User: I'd like to learn what makes a nanobody better against this target, starting from these two sequences.
Target, ribosome maturation factor RimP from Treponema (possibly one domain of it): MEFILKKDIPYFSDCEPLVENSGFKLVDLNVFKRQDSWQVKAVIKGEKGVSVKDCASIHRILQARLEAILSSQDVVMEVSSPGINRVIKRSTELFAFKGEQAEIWDSAITEWRRGILKEVTEKNVTLTVNDTDIVIPYENIKKARCNL
Starting nanobody: QVQLVESGGGLVQAGDSLRLSCAASGRTFSDHAMGWFRQALGKEREFVAVISSNGSFLYYTDSVKGRFTISRDNAKNTVYLQMNSLKPEDTAVYYCARGKGDIFDTRDGLGDVDYWGQGTQVTVSS

Here is the predicted structure of the unmutated complex.
């Protein structure tokens, strides 16, 4: 799992409020230029899942914002759900799974911890395992799985 | 009336790539979402990918994310499916589909399809 701050993910702070105002969470955002077009990959999450129609609605909102920011109408966007048993790629994704079941490989004990992701901060997570809160700093998180 | 003709199917080995094409007749191609579905022997037809009418929105089923890329060329009335890193589980008849509108309204997309192609077989051997 890569450690990164939301402010360091290009355009994340521009897009996250729009996704949240629509009733979803922005799990991840990748914006890059390929040849002469912008490629955008957004992962969104809803409490009751995400349909193709939900992804299309989010697409319309994000497309308008990103076209303005990028000064380009040549923007191709993939919008998707996180999928079951998601392997977390970047630490910022964990914010979207707060309150849900997670699995974390904790290098301090060389073992998987499994529990409820009670709290997520820029420095650590709090995992509730059998009613006990365990604080795990990101430097000790080698692997994480969410959306179980 | 609209006709959709798939091509590019065949027999390949696991790990290979294949590109499917679907040529559409008619003047309204650019007003409609296009998609790909597939049906393996003994299974129901399942959604694979969809692209919006202007090409700005893409959506994929979980099993093909990162391996398959849908694209379209509205000047040629054609939609494509680039299939990379093929697996035996990808073996199926692949169907091109045209949506009733500029995007599919449901998660499965079947209710939003107004025209189907005849299908093209893709077989991936180990």
């Amino acid at each position: 799992m890569e450690f990164i701050l939301k402010k360091d993910i290009p355009y994340f702070s521009d897009c996250e409020p729009l996704v949240e105002n629509s009733g979803f969470k922005l799990v991840d955002l990748n914006v890059f230029k390929r040849q002469d077009s912008w490629q955008v990959k957004a992962v969104i999450k809803g409490e009751k899942g995400v349909s193709v129609k939900d992804c299309a609605s989010i697409h319309r909102i994000l497309q308008a914002r990103l076209e303005a920011i990028l000064s380009s109408q040549d923007v191709v966007m993939e919008v998707s759900s996180p999928g079951i048993n998601r392997v977390i790629k970047r630490s910022t994704e964990l914010f979207a799974f707060k309150g849900e079941q997670a699995e974390i490989w904790d290098s301090a004990i060389t073992e998987w911890r499994r529990g409820i992701l009670k709290e997520v901060t820029e420095k650590n997570v709090t995992l509730t395992v059998n009613d006990t809160d365990i604080v795990i700093p990101y430097e000790n998180i080698k692997k994480a799985r969410c959306n179980l | 009336q609209v006709q959709l003709v798939e091509s590019g199917g065949g027999l390949v080995q696991a790990g290979d790539s294949l590109r499917l094409s679907c040529a559409a007749s008619g003047r309204t191609f650019s007003d409609h979402a296009m998609g790909w579905f597939r049906q393996a022997l003994g299974k129901e037809r399942e959604f694979v990918a969809v692209i919006s009418s202007n090409g700005s929105f893409l959506y994929y089923t979980d099993s093909v994310k990162g391996r398959f890329t849908i694209s379209r060329d509205n000047a040629k009335n054609t939609v494509y499916l680039q299939m990379n890193s093929l697996k035996p589980e990808d073996t199926a008849v692949y169907y091109c589909a045209r949506g009733k509108g500029d995007i599919f309204d449901t998660r499965d997309g079947l209710g939003d399809v107004d025209y189907w192609g005849q299908g093209t077989q893709v077989t991936v051997s180990s």
Where does the nanobody sit?

Expert: Its second binding loop, CDR2, lies along a target strand running from Val75 to Ser80 and reaches a neighbouring helix that includes Val52, Cys55, Ala56, His59 and Arg60. CDR3 covers the start of that helix. In CDR2, Ser56 and Leu58 form backbone hydrogen bonds with the target's Met77, while Phe57 packs against Cys55, Ala56, His59 and Val79. Tyr59 rests on Val52 and Cys55. Numbers simply count along each chain, so they are not a standard antibody scheme. Every structure and binding effect discussed here is computed; none has been measured.

User: Gly55 is in CDR2, just before those strand-pairing residues. What does G55L do?

Expert: It gives a far poorer predicted binder, so the baseline stays as it is. Gly55 has only a light contact with the target's Val76, and the leucine variant has no reliable modelled pose to compare. The likely problem is size: glycine has no side chain, and leucine brings a bulky one into a tight spot.

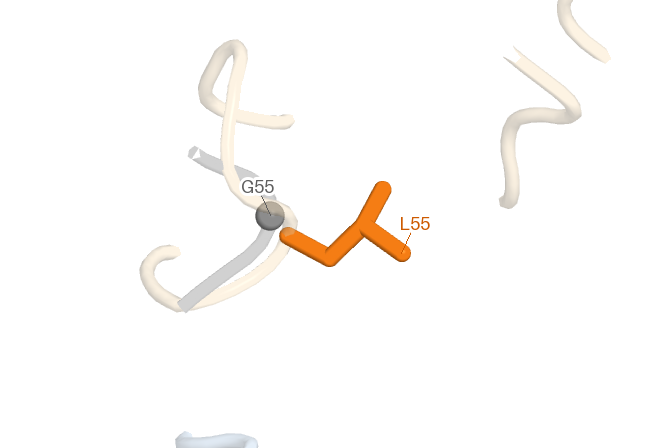
Close-up of G55L, with the old residue in gray and the new side chain in orange; no target residue is close enough to be drawn. The close-ups each come from a single predicted structure, whose polar contacts are dashed; the discussion ignores those that don't recur across predictions.

User: Next along is Ser56. How does S56T compare?

Expert: Predicted binding is stronger, and Thr56 joins the baseline. Ser56 bonds to the target's His59 through both its backbone and its side chain, and pairs with Met77 through its backbone. Thr56 keeps both backbone links but loses the side-chain bond in the model. The contacts therefore don't explain the gain. Threonine does keep the hydroxyl and add a methyl group, which may suit this spot.

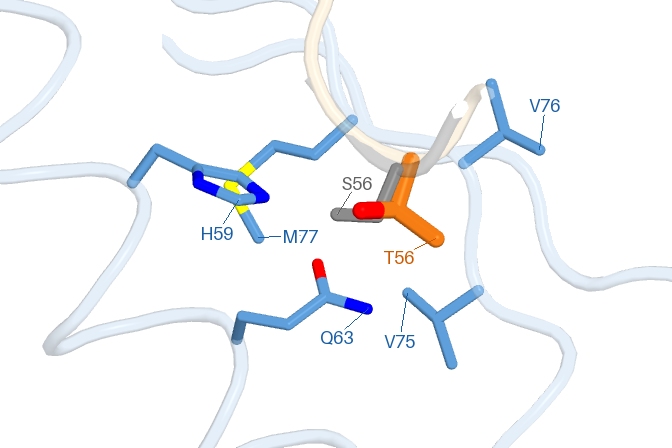
Close-up of S56T, with the target's His59, Gln63, Val75, Val76 and Met77 drawn.

User: Now two changes together: T56P + T106D, the second one in CDR3.

Expert: This variant is a far poorer predicted binder, and neither change is kept. Thr56 holds His59 and Met77 through its backbone, while Thr106 only grazes the target's Val52. No trustworthy pose exists for the pair. Proline's backbone lacks the N–H group that other residues have, so lost backbone bonding is a plausible cause, but the aspartate beside a greasy valine could also contribute. The two effects can't be separated.

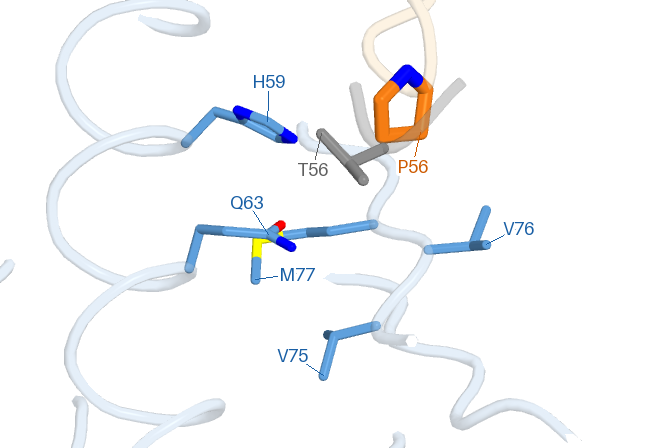
Close-up of T56P, with the target's His59, Gln63, Val75, Val76 and Met77 drawn.

User: What about Y59H + T106E, again one change in each loop?

Expert: Predicted binding is much weaker, so Tyr59 and Thr106 remain. Tyr59 packs on Val52 and Cys55 of the target's helix, and Thr106 lies lightly against Val52. The model doesn't settle on a pose for the variant. Histidine is smaller and more polar than tyrosine, and glutamate brings a charge near a nonpolar residue. Either could hurt, and the pair doesn't show which does.

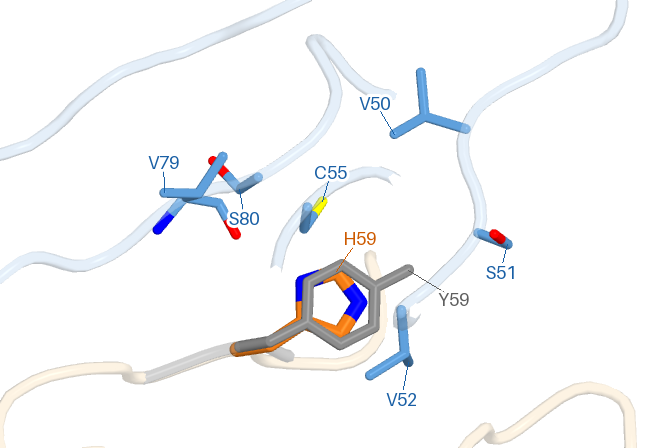
Close-up of Y59H, with the target's Val50, Ser51, Val52, Cys55, Val79 and Ser80 drawn.

User: Leu58 is at the middle of the strand pairing. What happens with L58T?

Expert: The variant ranks as a far poorer predicted binder and is dropped. In the baseline, Leu58 packs its side chain on the target's Val76 and Glu78, and its backbone pairs with Met77 and Val79. The variant's pose is too uncertain to read. Since this is a single change, the loss belongs to it, probably because threonine is smaller and more polar and so covers less of the nonpolar surface.

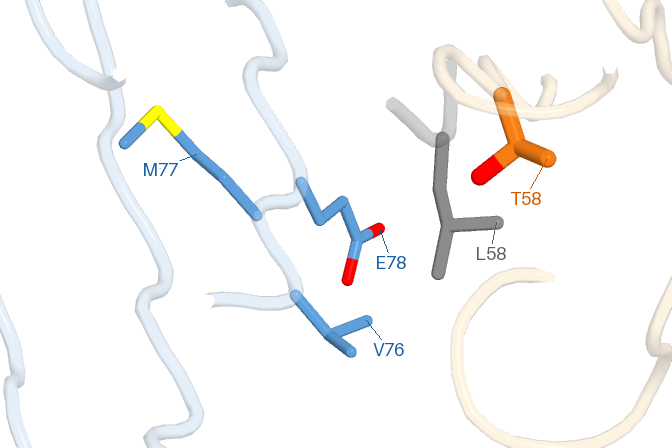
Close-up of L58T, with the target's Val76, Met77 and Glu78 drawn.

User: Try F57L + F104I, which swaps an aromatic residue for an aliphatic one in both CDR2 and CDR3.

Expert: That is another much weaker predicted binder, and both phenylalanines stay. Phe57 is in close contact with Cys55, Ala56, His59 and Val79 of the target, whereas Phe104 has only a slight contact with Val52. With no dependable pose, the new contacts are unknown. Losing a flat aromatic ring at 57 is a reasonable suspect, though this pair alone can't assign the blame.

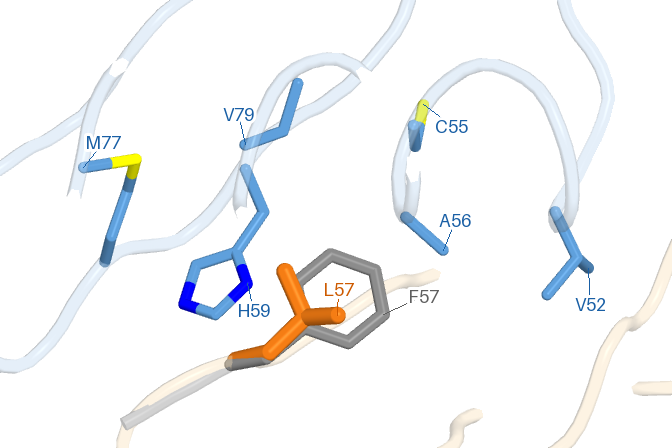
Close-up of F57L, laid onto the earlier design's pose, with the target's Val52, Cys55, Ala56, His59, Met77 and Val79 drawn.

User: Then what does F57L do by itself?

Expert: On its own it still makes a far poorer predicted binder, so Phe57 stays. This isolates the change: F57L is enough to cause a large predicted loss, whatever F104I adds. The model again offers no clear pose. Leucine is greasy too, so the inference is that the site between the helix and Val79 needs the aromatic ring, not just any nonpolar side chain.

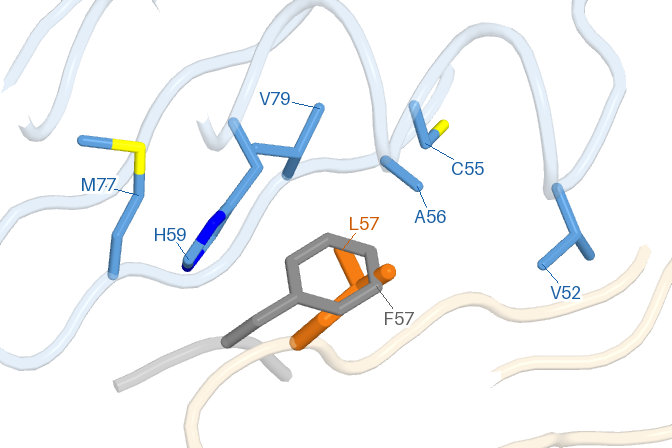
Close-up of F57L as a single change, with the target's Val52, Cys55, Ala56, His59, Met77 and Val79 drawn.

User: How about T56I + D105S, with Asp105 in CDR3?

Expert: Predicted binding is far weaker, and neither change is carried forward. Thr56 makes its backbone bonds to His59 and Met77, and Asp105 sits loosely near the target's Lys53. No pose of the variant can be relied on. Isoleucine lacks threonine's hydroxyl, and serine removes a negative charge close to a positive lysine. Either loss might matter, and the two came together.

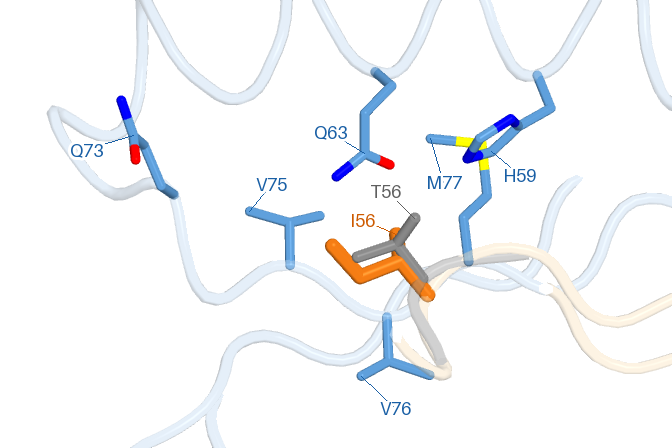
Close-up of T56I, laid onto the earlier design's pose, with the target's His59, Gln63, Gln73, Val75, Val76 and Met77 drawn.

User: Back to position 57. F57Y keeps the ring and adds a hydroxyl. Does that work?

Expert: The predictions make it a far poorer binder, and Phe57 remains. The ring that packs on Cys55, Ala56, His59 and Val79 is still there in tyrosine, yet the model finds no firm pose. The added polar group is the only difference, so it probably sits badly in these largely nonpolar surroundings.

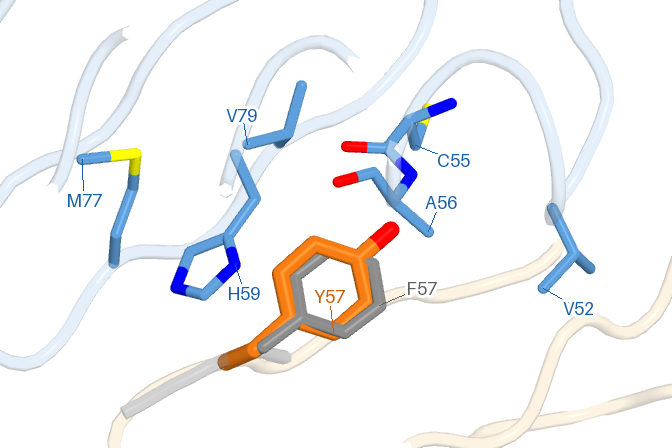
Close-up of F57Y, laid onto the earlier design's pose, with the target's Val52, Cys55, Ala56, His59, Met77 and Val79 drawn.

User: And T106S, a small trim in CDR3?

Expert: It is a far better predicted binder, and Ser106 enters the baseline. Thr106 has just a faint contact with Val52. In the new model, Ser106 forms a backbone-to-backbone hydrogen bond with the target's Lys53. Serine is smaller by one methyl group, which may let the loop come close enough for that bond.

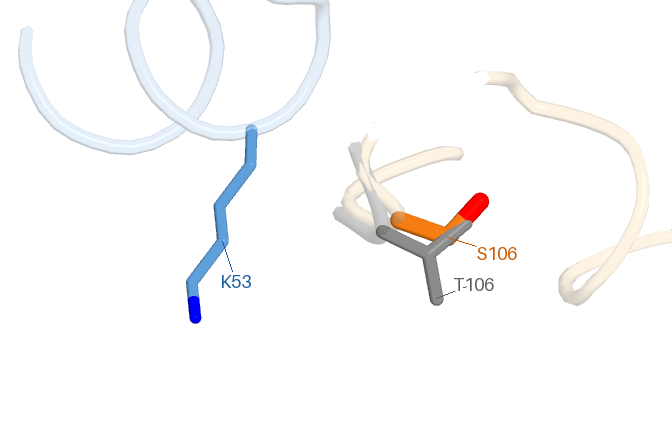
Close-up of T106S, with the target's Lys53 drawn.

User: Next is L58M + R107Q.

Expert: Predicted binding is much weaker, so Leu58 and Arg107 stay. Met58 keeps the backbone pairing with Met77 and Val79 but loses the packing on Val76 and Glu78. Gln107 actually gains contacts, bonding to Ser51 and pairing with Val52, where Arg107 had only light ones. Elsewhere, Thr56 loses its bonds to His59. The lost packing at 58 may outweigh the gains, but the pair doesn't prove it.

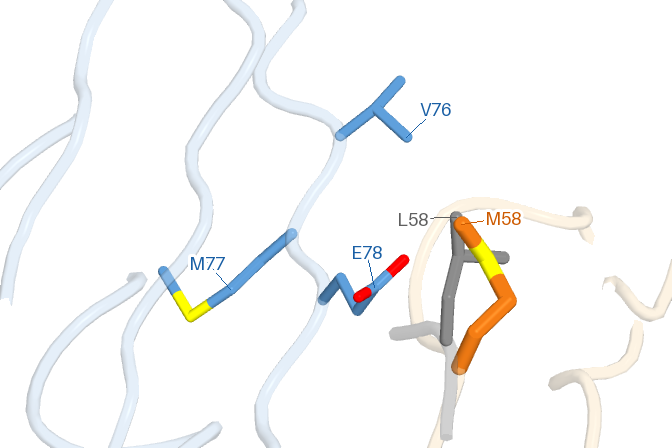
Close-up of L58M, with the target's Val76, Met77 and Glu78 drawn.

User: D105E keeps the charge and lengthens the side chain. What changes?

Expert: Predicted binding is about the same, so the baseline keeps Asp105. The aspartate sits lightly near Val52, Lys53 and Ala56, while Glu105 forms a salt bridge with the target's Arg60. Either acid seems to suit this positively charged corner, which would explain why the extra length brings no clear benefit.

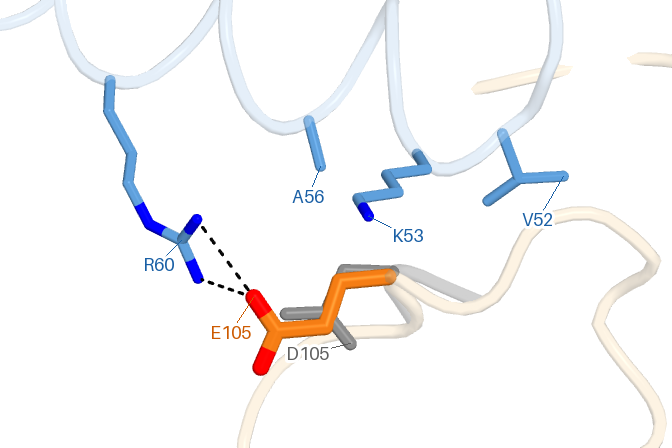
Close-up of D105E, with the target's Val52, Lys53, Ala56 and Arg60 drawn.

User: What about Y59L + R107N?

Expert: This one is a better predicted binder, and both changes join the baseline. Leu59 packs on the same Val52 and Cys55 as Tyr59 did. Asn107 pairs with Val52 through its backbone, where Arg107 had only loose contacts with Ser51, Val52 and Lys53. Removing a positive charge near Lys53 may help, but the two changes were not tested apart, so neither can claim the gain.

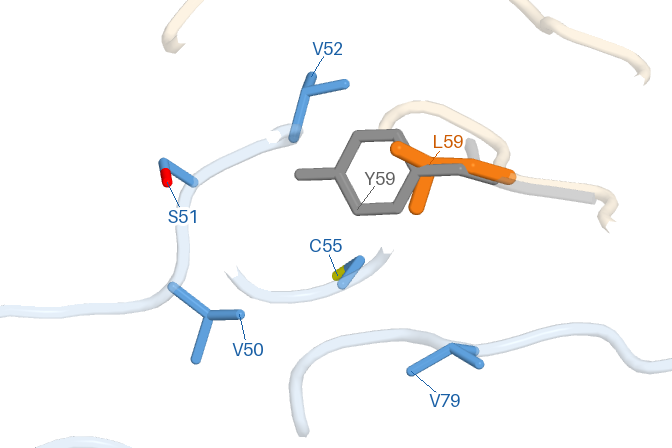
Close-up of Y59L, with the target's Val50, Ser51, Val52, Cys55 and Val79 drawn.

User: With those in place, how does D105W do?

Expert: It is a poorer predicted binder, and Asp105 stays. In the updated baseline, Asp105 forms a salt bridge with Arg60. Trp105 gives that up and packs on Ala56, Ser57 and Arg60 instead. More surface contact evidently doesn't make up for the change, probably because the negative charge beside Arg60 is gone.

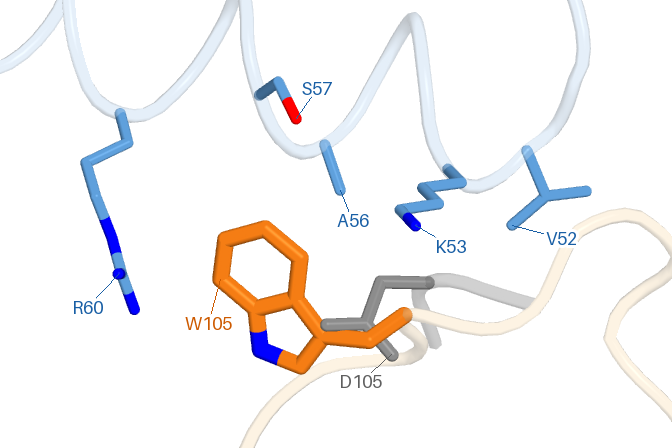
Close-up of D105W, with the target's Val52, Lys53, Ala56, Ser57 and Arg60 drawn.

User: Now T56S + F57Y, which returns position 56 to its starting residue.

Expert: The pair is a far poorer predicted binder and is not kept. Ser56 holds on to Met77 but loses its backbone bond to His59. Tyr57 gains side-chain bonds to the backbone of Cys55 and Ala56, but no longer packs on Cys55, and Leu58 loses Val76. F57Y alone was already much weaker in an earlier baseline, so it probably accounts for much of this, with the share of T56S unknown.

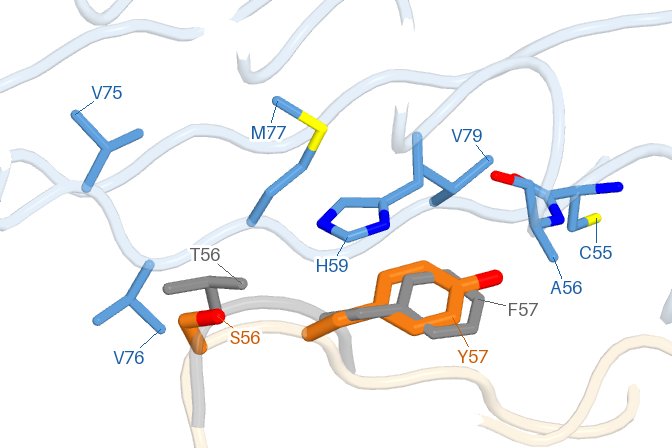
Close-up of T56S and F57Y, with the target's Cys55, Ala56, His59, Val75, Val76, Met77 and Val79 drawn.

User: And F57Y + D105V?

Expert: Predicted binding again falls a long way, and the baseline stands. Tyr57 makes the same new bonds to Cys55 and Ala56, yet Thr56 loses His59 and Leu58 loses Val76. Val105 swaps the salt bridge to Arg60 for light contacts. An uncharged residue there may add to the harm, but the tyrosine is the change already seen to fail alone.

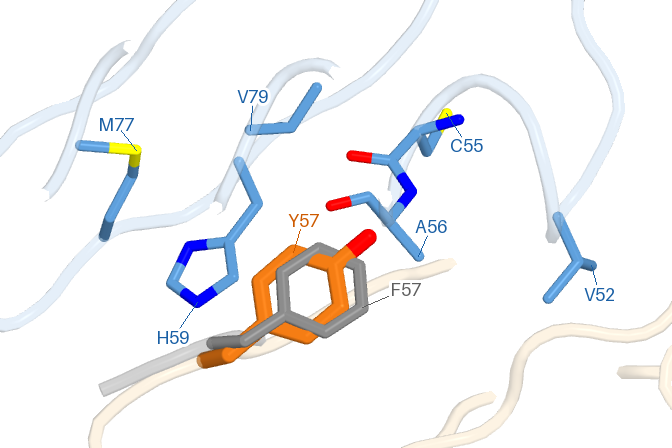
Close-up of F57Y, with the target's Val52, Cys55, Ala56, His59, Met77 and Val79 drawn.

User: So which design comes out on top?

Expert: The baseline carrying S56T + Y59L + T106S + R107N, a far better predicted binder than the starting design.
Final nanobody: QVQLVESGGGLVQAGDSLRLSCAASGRTFSDHAMGWFRQALGKEREFVAVISSNGTFLLYTDSVKGRFTISRDNAKNTVYLQMNSLKPEDTAVYYCARGKGDIFDSNDGLGDVDYWGQGTQVTVSS

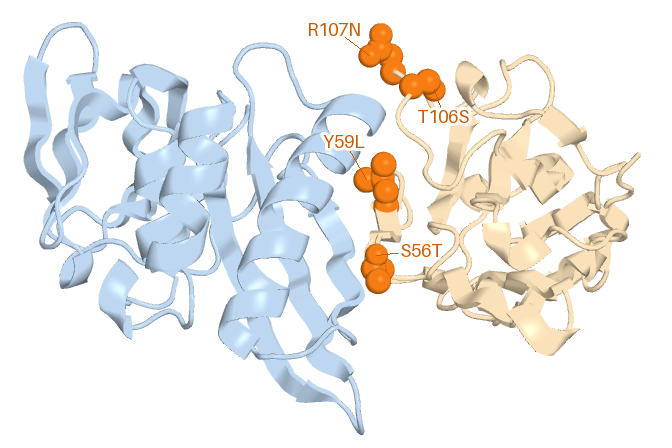
The whole final complex, with the target in pale blue, the nanobody in pale orange and the side chains that differ from the start as orange spheres.

User: What does this target want from a binder, then?

Expert: The predictions favor a CDR2 that pairs with the target strand around Met77 and fills the groove beside the helix. Position 57 carries much of this and wants phenylalanine: leucine and tyrosine each fail alone. Position 58 wants leucine, since threonine fails alone and methionine fails alongside another change. Position 56 favors threonine, with its backbone bonded to His59 and Met77; proline and isoleucine appear only in losing pairs. Position 55 should stay glycine, as leucine there is heavily penalized.

At 59, a nonpolar side chain over Val52 and Cys55 looks suitable. Leucine is in the best design and histidine is in a losing pair, though neither was tested alone. In CDR3, position 105 favors an acid facing Arg60, with aspartate and glutamate about equal and tryptophan worse. Position 106 favors a small serine, and the acids tried there came only in losing pairs. Asparagine at 107 is a reasonable choice, but its own effect is unproven.

Avoid bulk at 55, an added hydroxyl at 57, and the loss of negative charge at 105.